Target, a peptidyl-prolyl cis-trans isomerase: MSTVKNGSSVKVHYRGTLNDGTEFDSSYERGETLDFQVGTGQMIPGFDSGVVGMTAGETKTITIEPEMGYGNVNPQAITEVAKTQFPDDFDFAIGATVHGQGPQGPIMAKILAENPDTIQLDFNHPLAGETLTFEVEMVEIS

Starting antibody Fv, heavy and light variable domains: VH: QVQLQQSGPDVVRPGVSVKISCKGSGYTFILYDMHWVKQSHAKSLEWIGVIDPLKGETKYNQKFKGKAAITVDKSSSTAYLELARLTSEDSAIYYCASEEWGSGNFYWGQGTSVTVSS VL: DIVLTQSPATLSVTPGDSVSLSCRASQTIFNVLHWYQQKSHESPRLLIKYASTLESGIPSRFSGSGSGTDFTLSINSVETEDFGMYFCQQILIEPYTFGAGTKLELK

Structure prediction before any mutation:
């Protein structure tokens, strides 16, 4: 009976949920398997490592802490920006998306707070700090 | 590959409501803000609003407040646009458009035609 | 609301011609402007992000330039598949607004 190891090519079905039960991703909704080579960095680290040792037909629940998922909340990605850097009629509504151009290309952030002369922008990934729970079904091991 | 599949055309009488669906696939639905856009006669485009599917927060163009309601069903990866108390001015093609976090790419549905006919 | 004024309204050309389409904003939007192509019976297709960044899969004959209030979409050597409508959109200030479009058509 083959078991998944680094280098294995696999086909899986999965359902991913957050701690509050919100489903954030599902192969079942797409109607096709997720196919990847284990140990090559194609998947988030916790998912990639979590499938090691599975056999075909096995179902496994994988719980991924933020550091092995989309990362912890990075406090340095939360930045104070002067309001004077924005057009005069810019709406500083909490939760609004700010689009702009950074040194490495386009950037997006959410407004977390408005202060008298600054706004607080959050550049973190939307799932940063989230614990992820995957139900994984191993369909095929090659 | 992001795919957005919208519900089929509607022909409705004035004064009723219509609800348009937009099902997303090929991507993680709750990570992409979902926008709605109206394209009326003469091909003009108007932004209706946006929903953050993860948090459920909405923003509307003031022109459409009271006319449009944007919702999502996370479990089916589907966004909805409801248009209330339709008039002939609401006859248009309505698009959903999914905005990818980080890159800022927009991916568009095929459009849903709404015709308000007496 | 930010008004985007596109000119010309219609541009009639022969394949092989090079053209420039204009979009002018009523106030500075820095470079936070997208360009879309819409062919007959199709949804809009993103061509250019943030005034000048070419979207993946878009032919290199398309380019964008400008910042502040004046923006240009250039098509070097128009091909027959390029005919259709072109829209600019600003996404700096809600409501996000579009220009009225430029129709690129065969002369």
């Amino acid at each position: 009976m083959s078991t998944v190891k680094n280098g294995s090519s696999v086909k899986v079905h999965y359902r991913g949920t957050l701690n509050d039960g919100t489903e954030f991703d599902s192969s079942y909704e797409r109607g096709e398997t997720l196919d990847f080579q284990v140990g090559t960095g194609q998947m988030i680290p916790g998912f990639d490592s979590g499938v090691v040792g599975m056999t075909a037909g096995e179902t496994k629940t994988i719980t991924i802490e933020p550091e092995m998922g989309y990362g912890n909340v990075n406090p340095q990605a939360i930045t104070e920006v002067a309001k004077t850097q924005f057009p005069d009629d810019f709406d500083f509504a909490i939760g609004a998306t700010v689009h702009g151009q950074g040194p490495q290309g386009p950037i997006m952030a959410k407004i977390l707070a408005e202060n008298p002369d600054t706004i607080q922008l959050d550049f973190n990934h939307p799932l940063a700090g989230e614990t992820l729970t995957f139900e994984v079904e191993m369909v095929e091991i090659s | 590959q992001v795919q957005l599949q919208q519900s089929g055309p509607d022909v409705v009488r004035p004064g009723v409501s219509v609800k348009i669906s937009c099902k997303g696939s090929g991507y993680t639905f709750i990570l992409y803000d979902m926008h709605w856009v109206k394209q009326s006669h003469a091909k003009s485009l108007e932004w209706i609003g946006v929903i953050d599917p993860l948090k459920g927060e909405t923003k509307y163009n003031q022109k459409f407040k009271g006319k449009a309601a944007i919702t999502v069903d996370k479990s089916s990866s589907t966004a909805y646009l409801e248009l209330a108390r339709l008039t002939s001015e609401d006859s248009a093609i309505y698009y959903c458009a999914s905005e990818e976090w980080g890159s800022g790419n927009f991916y568009w549905g095929q459009g849903t035609s709404v015709t308000v006919s007496s | 609301d930010i008004v985007l004024t596109q000119s010309p309204a219609t541009l009639s050309v022969t394949p092989g011609d090079s053209v420039s389409l204009s979009c002018r904003a009523s106030q500075t939007i820095f470079n936070v402007l997208h360009w879309y192509q819409q062919k007959s019976h199709e949804s809009p297709r993103l061509l250019i992000k943030y005034a000048s960044t070419l979207e993946s899969g878009i032919p290199s004959r398309f380019s964008g330039s400008g910042s502040g209030t004046d923006f240009t979409l250039s098509i070097n050597s128009v091909e027959t598949e390029d005919f259709g409508m072109y829209f600019c959109q600003q996404i700096l200030i809600e409501p996000y607004t579009f220009g009225a479009g430029t129709k690129l058509e065969l002369k």

The site ran across the target strands carrying H99, M108 and K110. The heavy chain reached to one side, toward the target's F24, D25 and the loop at H125 to L127, and the light chain to the other, toward its P87 to F90 loop. Residues are numbered sequentially along each chain, not by an antibody scheme. All structures and outcomes here came from computational prediction of the interface, and none was measured.

## Design 1

Light-chain Y50S+I91F was predicted to bind more weakly than the starting antibody, which remained the working design. In CDR-L2, Y50 had lain against the target's H99, G100 and P106, whereas the small serine only grazed Q101 and P106. In CDR-L3, F91 still packed on target H99 but lacked the hydrogen bond that the I91 backbone had made to it. Light-chain Y96 also lost its packing there. Both mutations plausibly loosened the hold around this histidine.

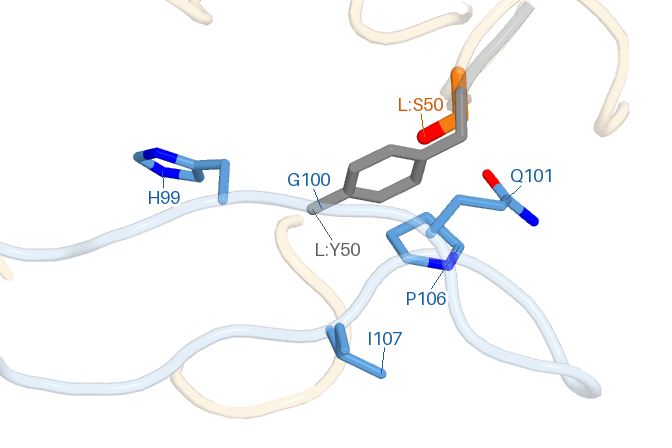
Light-chain Y50S near target H99, G100, Q101 and P106, with the old side chain in gray, the new one in orange and target residues in blue. Dashes in these pictures mark polar contacts in a single prediction; the description keeps to bonds found in a majority of the models.

## Design 2

Predicted binding was also weaker with heavy-chain F29I+L54G. Position 29, in CDR-H1, only brushed the target around F24 with either side chain. In CDR-H2, L54 had lightly touched target L18, P126 and L127, and glycine kept no steady contact. Heavy-chain I30 gained packing on target L127, and light-chain Y50 on Q101. The contacts explain little of the loss, which may have come from changes in loop shape.

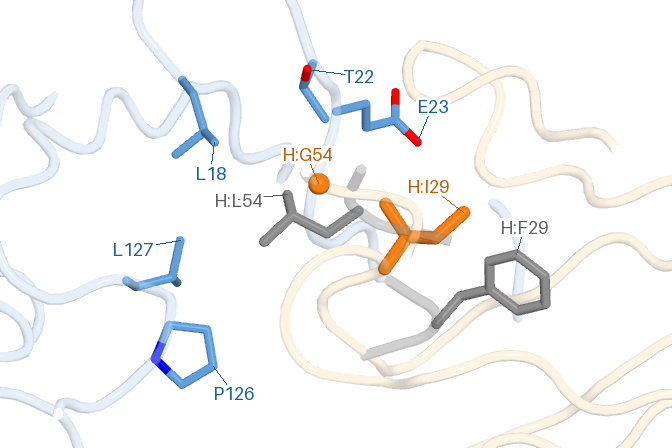
Heavy-chain F29I+L54G with target L18, T22, E23, P126 and L127.

## Design 3

Heavy-chain S103F + light-chain V32H left predicted binding about the same and was not kept. At CDR-H3 position 103, slight contact with target P106 became slight contact with M108. In CDR-L1, V32 had packed on target H99, while H32 hydrogen-bonded to the G100 backbone and packed on Q101. Gains elsewhere, including a hydrogen bond from light-chain Y96 to target H99, seemed to be offset by lost contacts with the target's H99, P87 and D89.

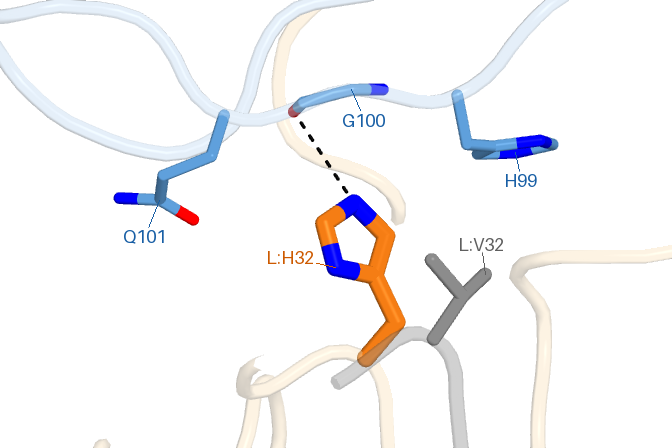
Light-chain V32H beside target H99, G100 and Q101.

## Design 4

Heavy-chain T28S+D33E was predicted to bind more tightly and became the working design. Both positions lie in CDR-H1. T28 had packed on target F24 and D25 and hydrogen-bonded to D25. Serine kept the D25 contacts and added hydrogen bonds to the target's F24 backbone and R30, perhaps because its hydroxyl could settle more freely without the neighboring methyl group.

E33, one carbon longer than aspartate, kept the salt bridge to target K110 and also reached T97 with a hydrogen bond. Either mutation or both could have supplied the gain, which came even though heavy-chain L31 lost its packing on target H125.

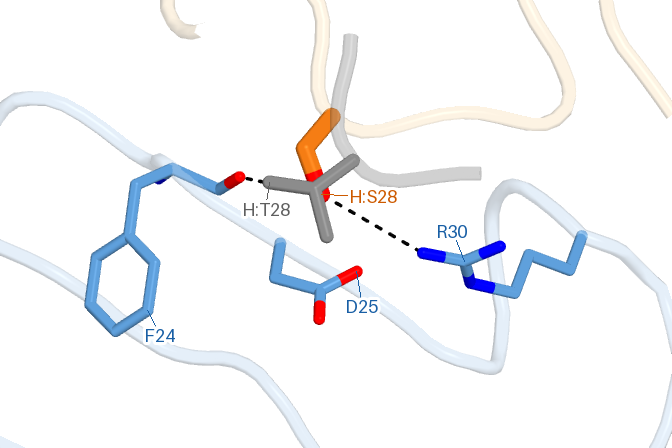
Heavy-chain T28S with target F24, D25 and R30.

## Design 5

With heavy-chain E99F + light-chain I91Q, predicted binding was far weaker. E99, in CDR-H3, had hydrogen-bonded to target H99 and packed on H99 and M108, while light-chain I91 had held the same histidine. The mutant could not be placed reliably, so its contacts are unknown. Altering both partners of the histidine together may have disrupted the center of the interface.

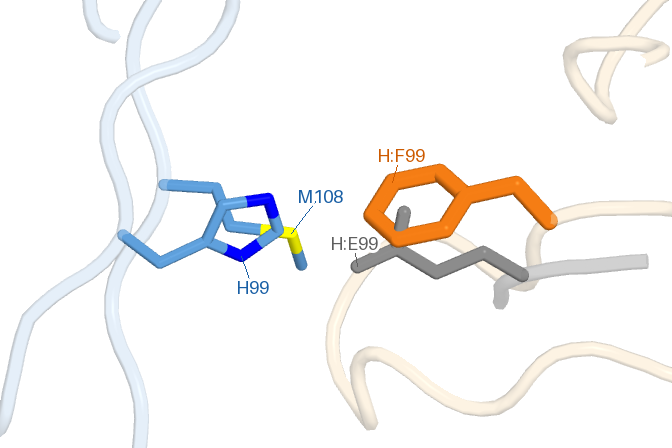
Heavy-chain E99F with target H99 and M108.

## Design 6

Heavy-chain L31F + light-chain E94F was predicted to bind much more weakly. In CDR-H1, F31 kept leucine's packing on target L127 and extended to Y70 and H125. In CDR-L3, F94 replaced a glutamate close to the like-charged target D91 and packed on D91 and A96. These changes looked favorable and do not explain the result. Heavy-chain S28 did lose its packing on target D25, so the larger ring at 31 may have nudged CDR-H1.

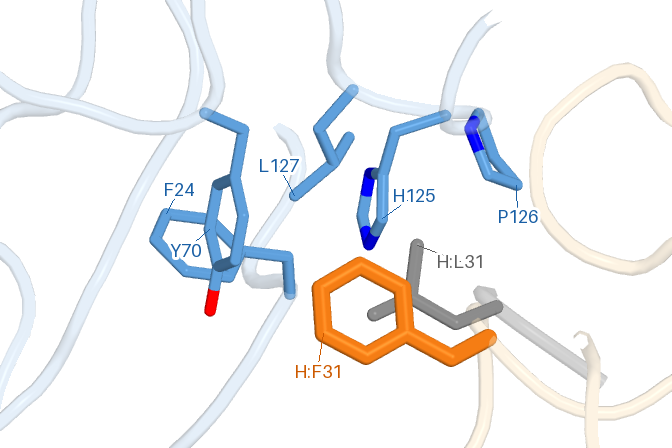
Heavy-chain L31F among target F24, Y70, H125, P126 and L127.

## Design 7

Predicted binding hardly changed with heavy-chain G104D + light-chain I93P, and the working design stood. In CDR-H3, glycine had grazed target M108, and aspartate only skimmed H99, P106 and M108. In CDR-L3, proline traded isoleucine's packing on target P87 for packing on F90, one nonpolar contact for another. Light-chain Y50 gained packing on target Q101, while light-chain Q27 lost its hydrogen bond to D89.

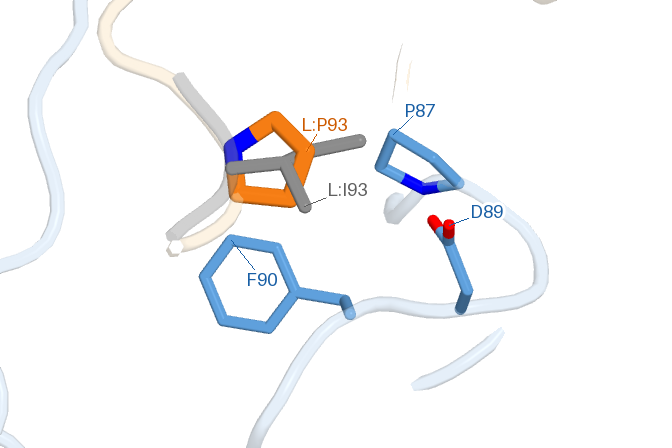
Light-chain I93P beside target P87, D89 and F90.

## Design 8

Heavy-chain S28T+D52S was predicted to bind more weakly. The restored threonine packed on target F24 but made none of serine's hydrogen bonds to F24, D25 and R30. In CDR-H2, S52 reduced the salt bridge with target K110 to a hydrogen bond, removing a negative charge beside the lysine. Both losses could have contributed, and renewed packing of heavy-chain L31 on target H125 did not make up for them.

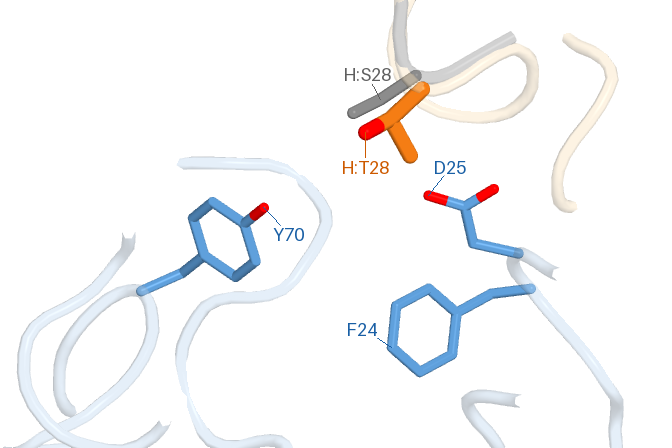
Heavy-chain S28T with target F24, D25 and Y70, the old binder laid onto the new pose.

## Design 9

Weaker binding was likewise predicted for heavy-chain D52S+L54I. Isoleucine packed on target P126, as leucine did in the working design, while S52 again offered K110 a hydrogen bond in place of a salt bridge. The missing charge was the likelier cause, although light-chain Y50 also lost its packing on target H99.

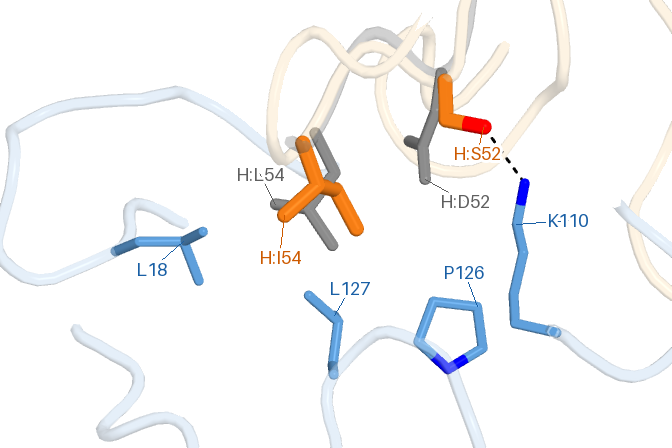
Heavy-chain L54I+D52S with target L18, K110, P126 and L127.

## Design 10

Light-chain F30Y+I91T was predicted to bind about as tightly as the working design and was not adopted. In CDR-L1, tyrosine exchanged phenylalanine's packing on target P87 for a hydrogen bond to the Q85 backbone. T91, branched like isoleucine, preserved both the packing and the backbone hydrogen bond to target H99. This suggested that a compact side chain could serve at 91 even with a polar group.

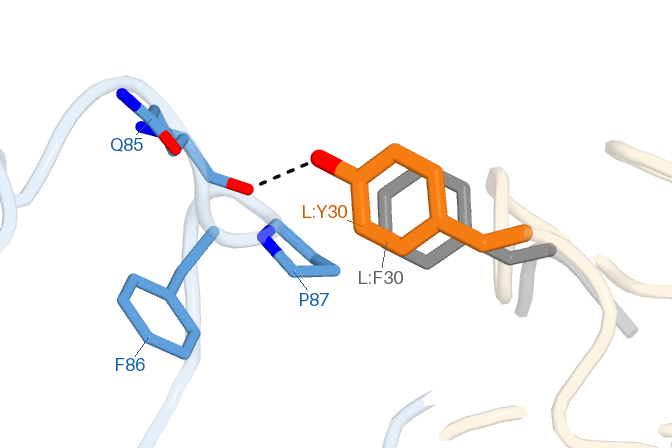
Light-chain F30Y beside target Q85, F86 and P87.

## Design 11

A large drop in predicted binding followed heavy-chain L54N + light-chain Y96R. The polar N54 gave up leucine's packing on target P126 and only brushed L18 and T22. In CDR-L3, Y96 had been in light contact with target T97 and H99, and arginine hydrogen-bonded to H99. Light-chain Y50 also bonded to that histidine, but light-chain I91 lost its backbone bond to it. The new hydrogen bonds were apparently poor replacements for the original arrangement.

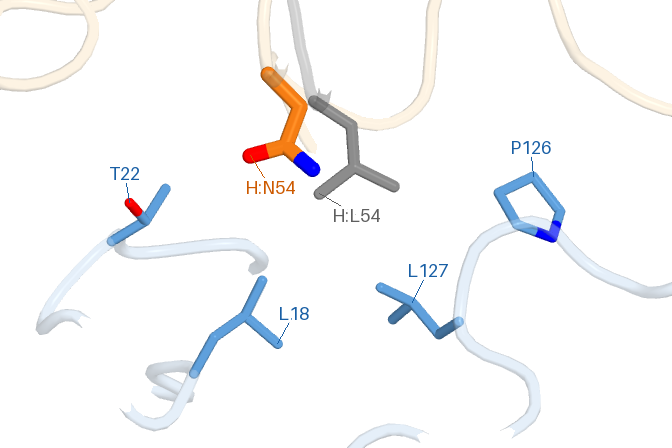
Heavy-chain L54N with target L18, T22, P126 and L127.

## Design 12

Heavy-chain Y27F + light-chain F30W made little difference to predicted binding and was set aside. In CDR-H1, Y27 had only grazed target R30, and phenylalanine had no steady contact. The broader W30 ring kept the packing on target P87 and added F86, while heavy-chain S28 lost its packing on D25. Together with design 10, this suggested that light-chain position 30 tolerated different aromatic rings.

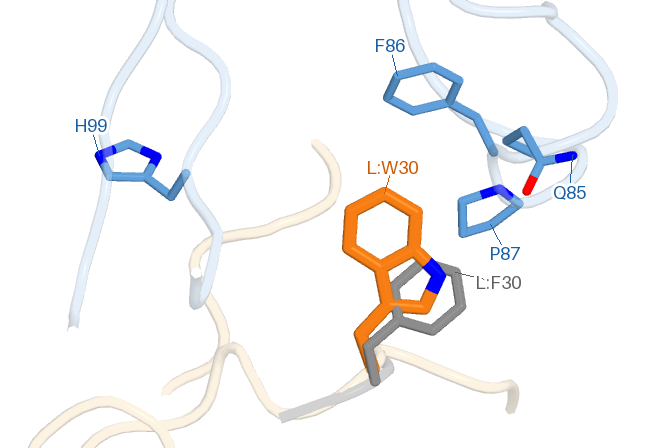
Light-chain F30W with target Q85, F86 and P87, the old binder laid onto the new pose.

## Design 13

Heavy-chain L31F+D52S was predicted to bind far more weakly. F31 added target H125 to leucine's packing on L127, and S52 again lost the salt bridge to K110 while keeping a hydrogen bond. As in design 6, heavy-chain S28 stopped packing on target D25, though light-chain Y50 gained Q101. The drop exceeded those of the other D52S designs, and both L31F designs fared very poorly. That pointed to phenylalanine as a poor fit at 31, although it was never tested alone.

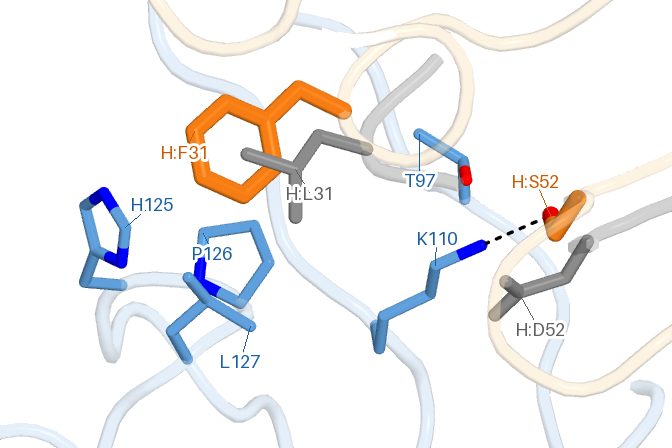
Heavy-chain L31F+D52S with target T97, K110, H125, P126 and L127.

## Design 14

Tighter binding was predicted for heavy-chain E57F + light-chain I91L, which became the working design. In CDR-H2, E57 had only skimmed target G95. Phenylalanine packed across I94, G95 and A96, a stretch with no charged side chain for glutamate to pair with and a natural surface for a flat ring. L91 kept isoleucine's packing and backbone hydrogen bond to target H99. The new contacts made F57 the more plausible source of the gain, though a better fit from leucine could not be excluded.

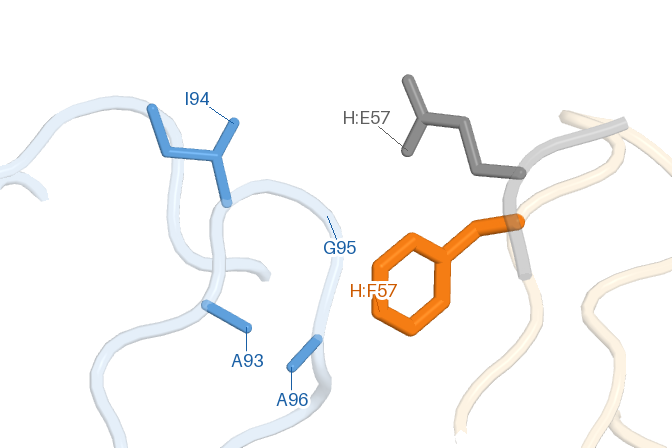
Heavy-chain E57F beside target A93, I94, G95 and A96.

## Design 15

Light-chain F30R+L91Y was predicted to bind much more weakly. Arginine lost the ring's packing on target P87 and only grazed Q101. Y91 packed on and hydrogen-bonded to target H99, but the backbone bond was gone, as with phenylalanine in design 1. In the heavy chain, K59 and K65 gained polar contacts with target D91, while S28, I30 and E99 lost contacts with F24, T22 and M108, respectively. Such distant changes suggested that the whole antibody had shifted, possibly to accommodate the ring at 91.

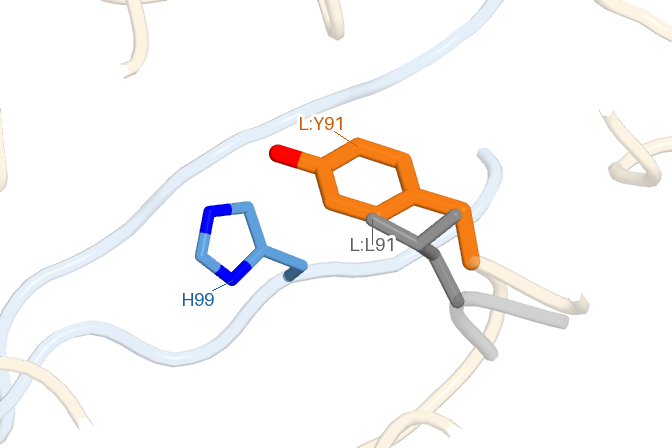
Light-chain L91Y beside target H99, the old binder laid onto the new pose.

## Design 16

Predicted binding fell sharply with heavy-chain I30G+F57E. In CDR-H1, I30 had packed on target T22 and F24, and glycine kept only a faint contact with F24. Returning to glutamate at 57 removed the packing on target I94 to A96, leaving a light touch on G95. Heavy-chain K59 also lost its salt bridge to target D91. Stripping nonpolar contact from separate patches probably explained the size of the drop.

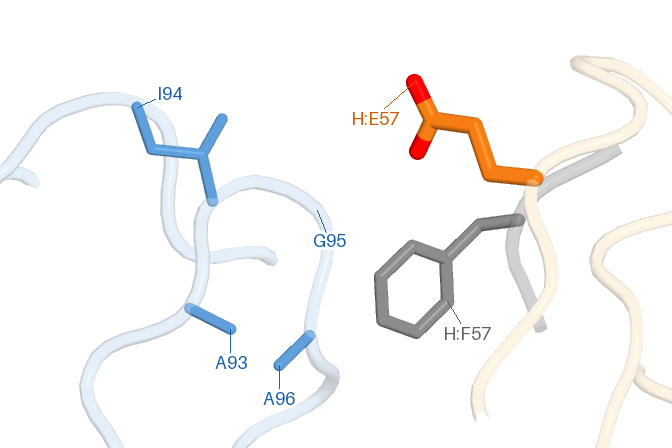
Heavy-chain F57E beside target A93, I94, G95 and A96.

## The final design and the target's preferences

The best design was design 14, carrying heavy-chain T28S+D33E+E57F and light-chain I91L. It was predicted to bind more tightly than the starting antibody, with moderate confidence in the modelled interface.

Final sequence: VH: QVQLQQSGPDVVRPGVSVKISCKGSGYSFILYEMHWVKQSHAKSLEWIGVIDPLKGFTKYNQKFKGKAAITVDKSSSTAYLELARLTSEDSAIYYCASEEWGSGNFYWGQGTSVTVSS VL: DIVLTQSPATLSVTPGDSVSLSCRASQTIFNVLHWYQQKSHESPRLLIKYASTLESGIPSRFSGSGSGTDFTLSINSVETEDFGMYFCQQLLIEPYTFGAGTKLELK

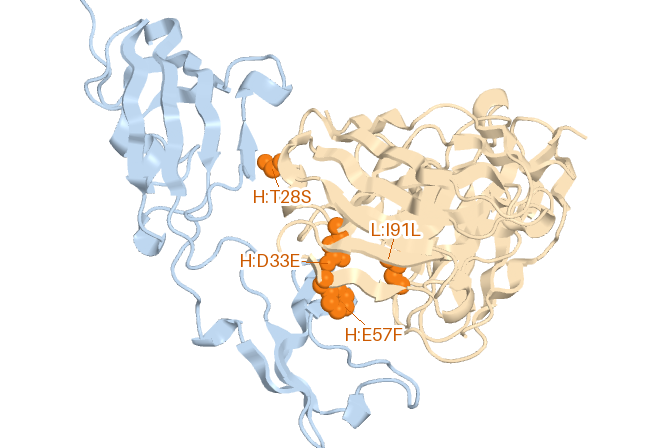
The final complex, with the target in pale blue, the binder in pale orange and side chains that differ from the start as orange spheres.

Because mutations came in pairs, preferences at single positions remain inferences. At the center, the predictions favored surrounding target H99 with heavy-chain E99, light-chain Y50 and Y96, and a nonaromatic residue at light-chain 91 that preserved the backbone hydrogen bond, as leucine, isoleucine and threonine did. They favored acidic partners for target K110, namely heavy-chain E33 and D52. Heavy-chain W101 packed on the target's M108 to K110 and P126 but was never varied.

Around that center, the predictions favored a small hydroxyl side chain at heavy-chain 28 for target F24, D25 and R30, and a ring at heavy-chain 57 over target I94 to A96. They also favored keeping heavy-chain I30, L31 and L54 against target F24, L127 and P126, and an aromatic residue at light-chain 30 near target P87.

They argued against rings at heavy-chain 31 or 99 and light-chain 91, glycine at heavy-chain 30 or 54, arginine at light-chain 30 or 96, and loss of the charge at heavy-chain 52. Overall, they favored adding contacts while leaving the hold on target H99 and K110 intact.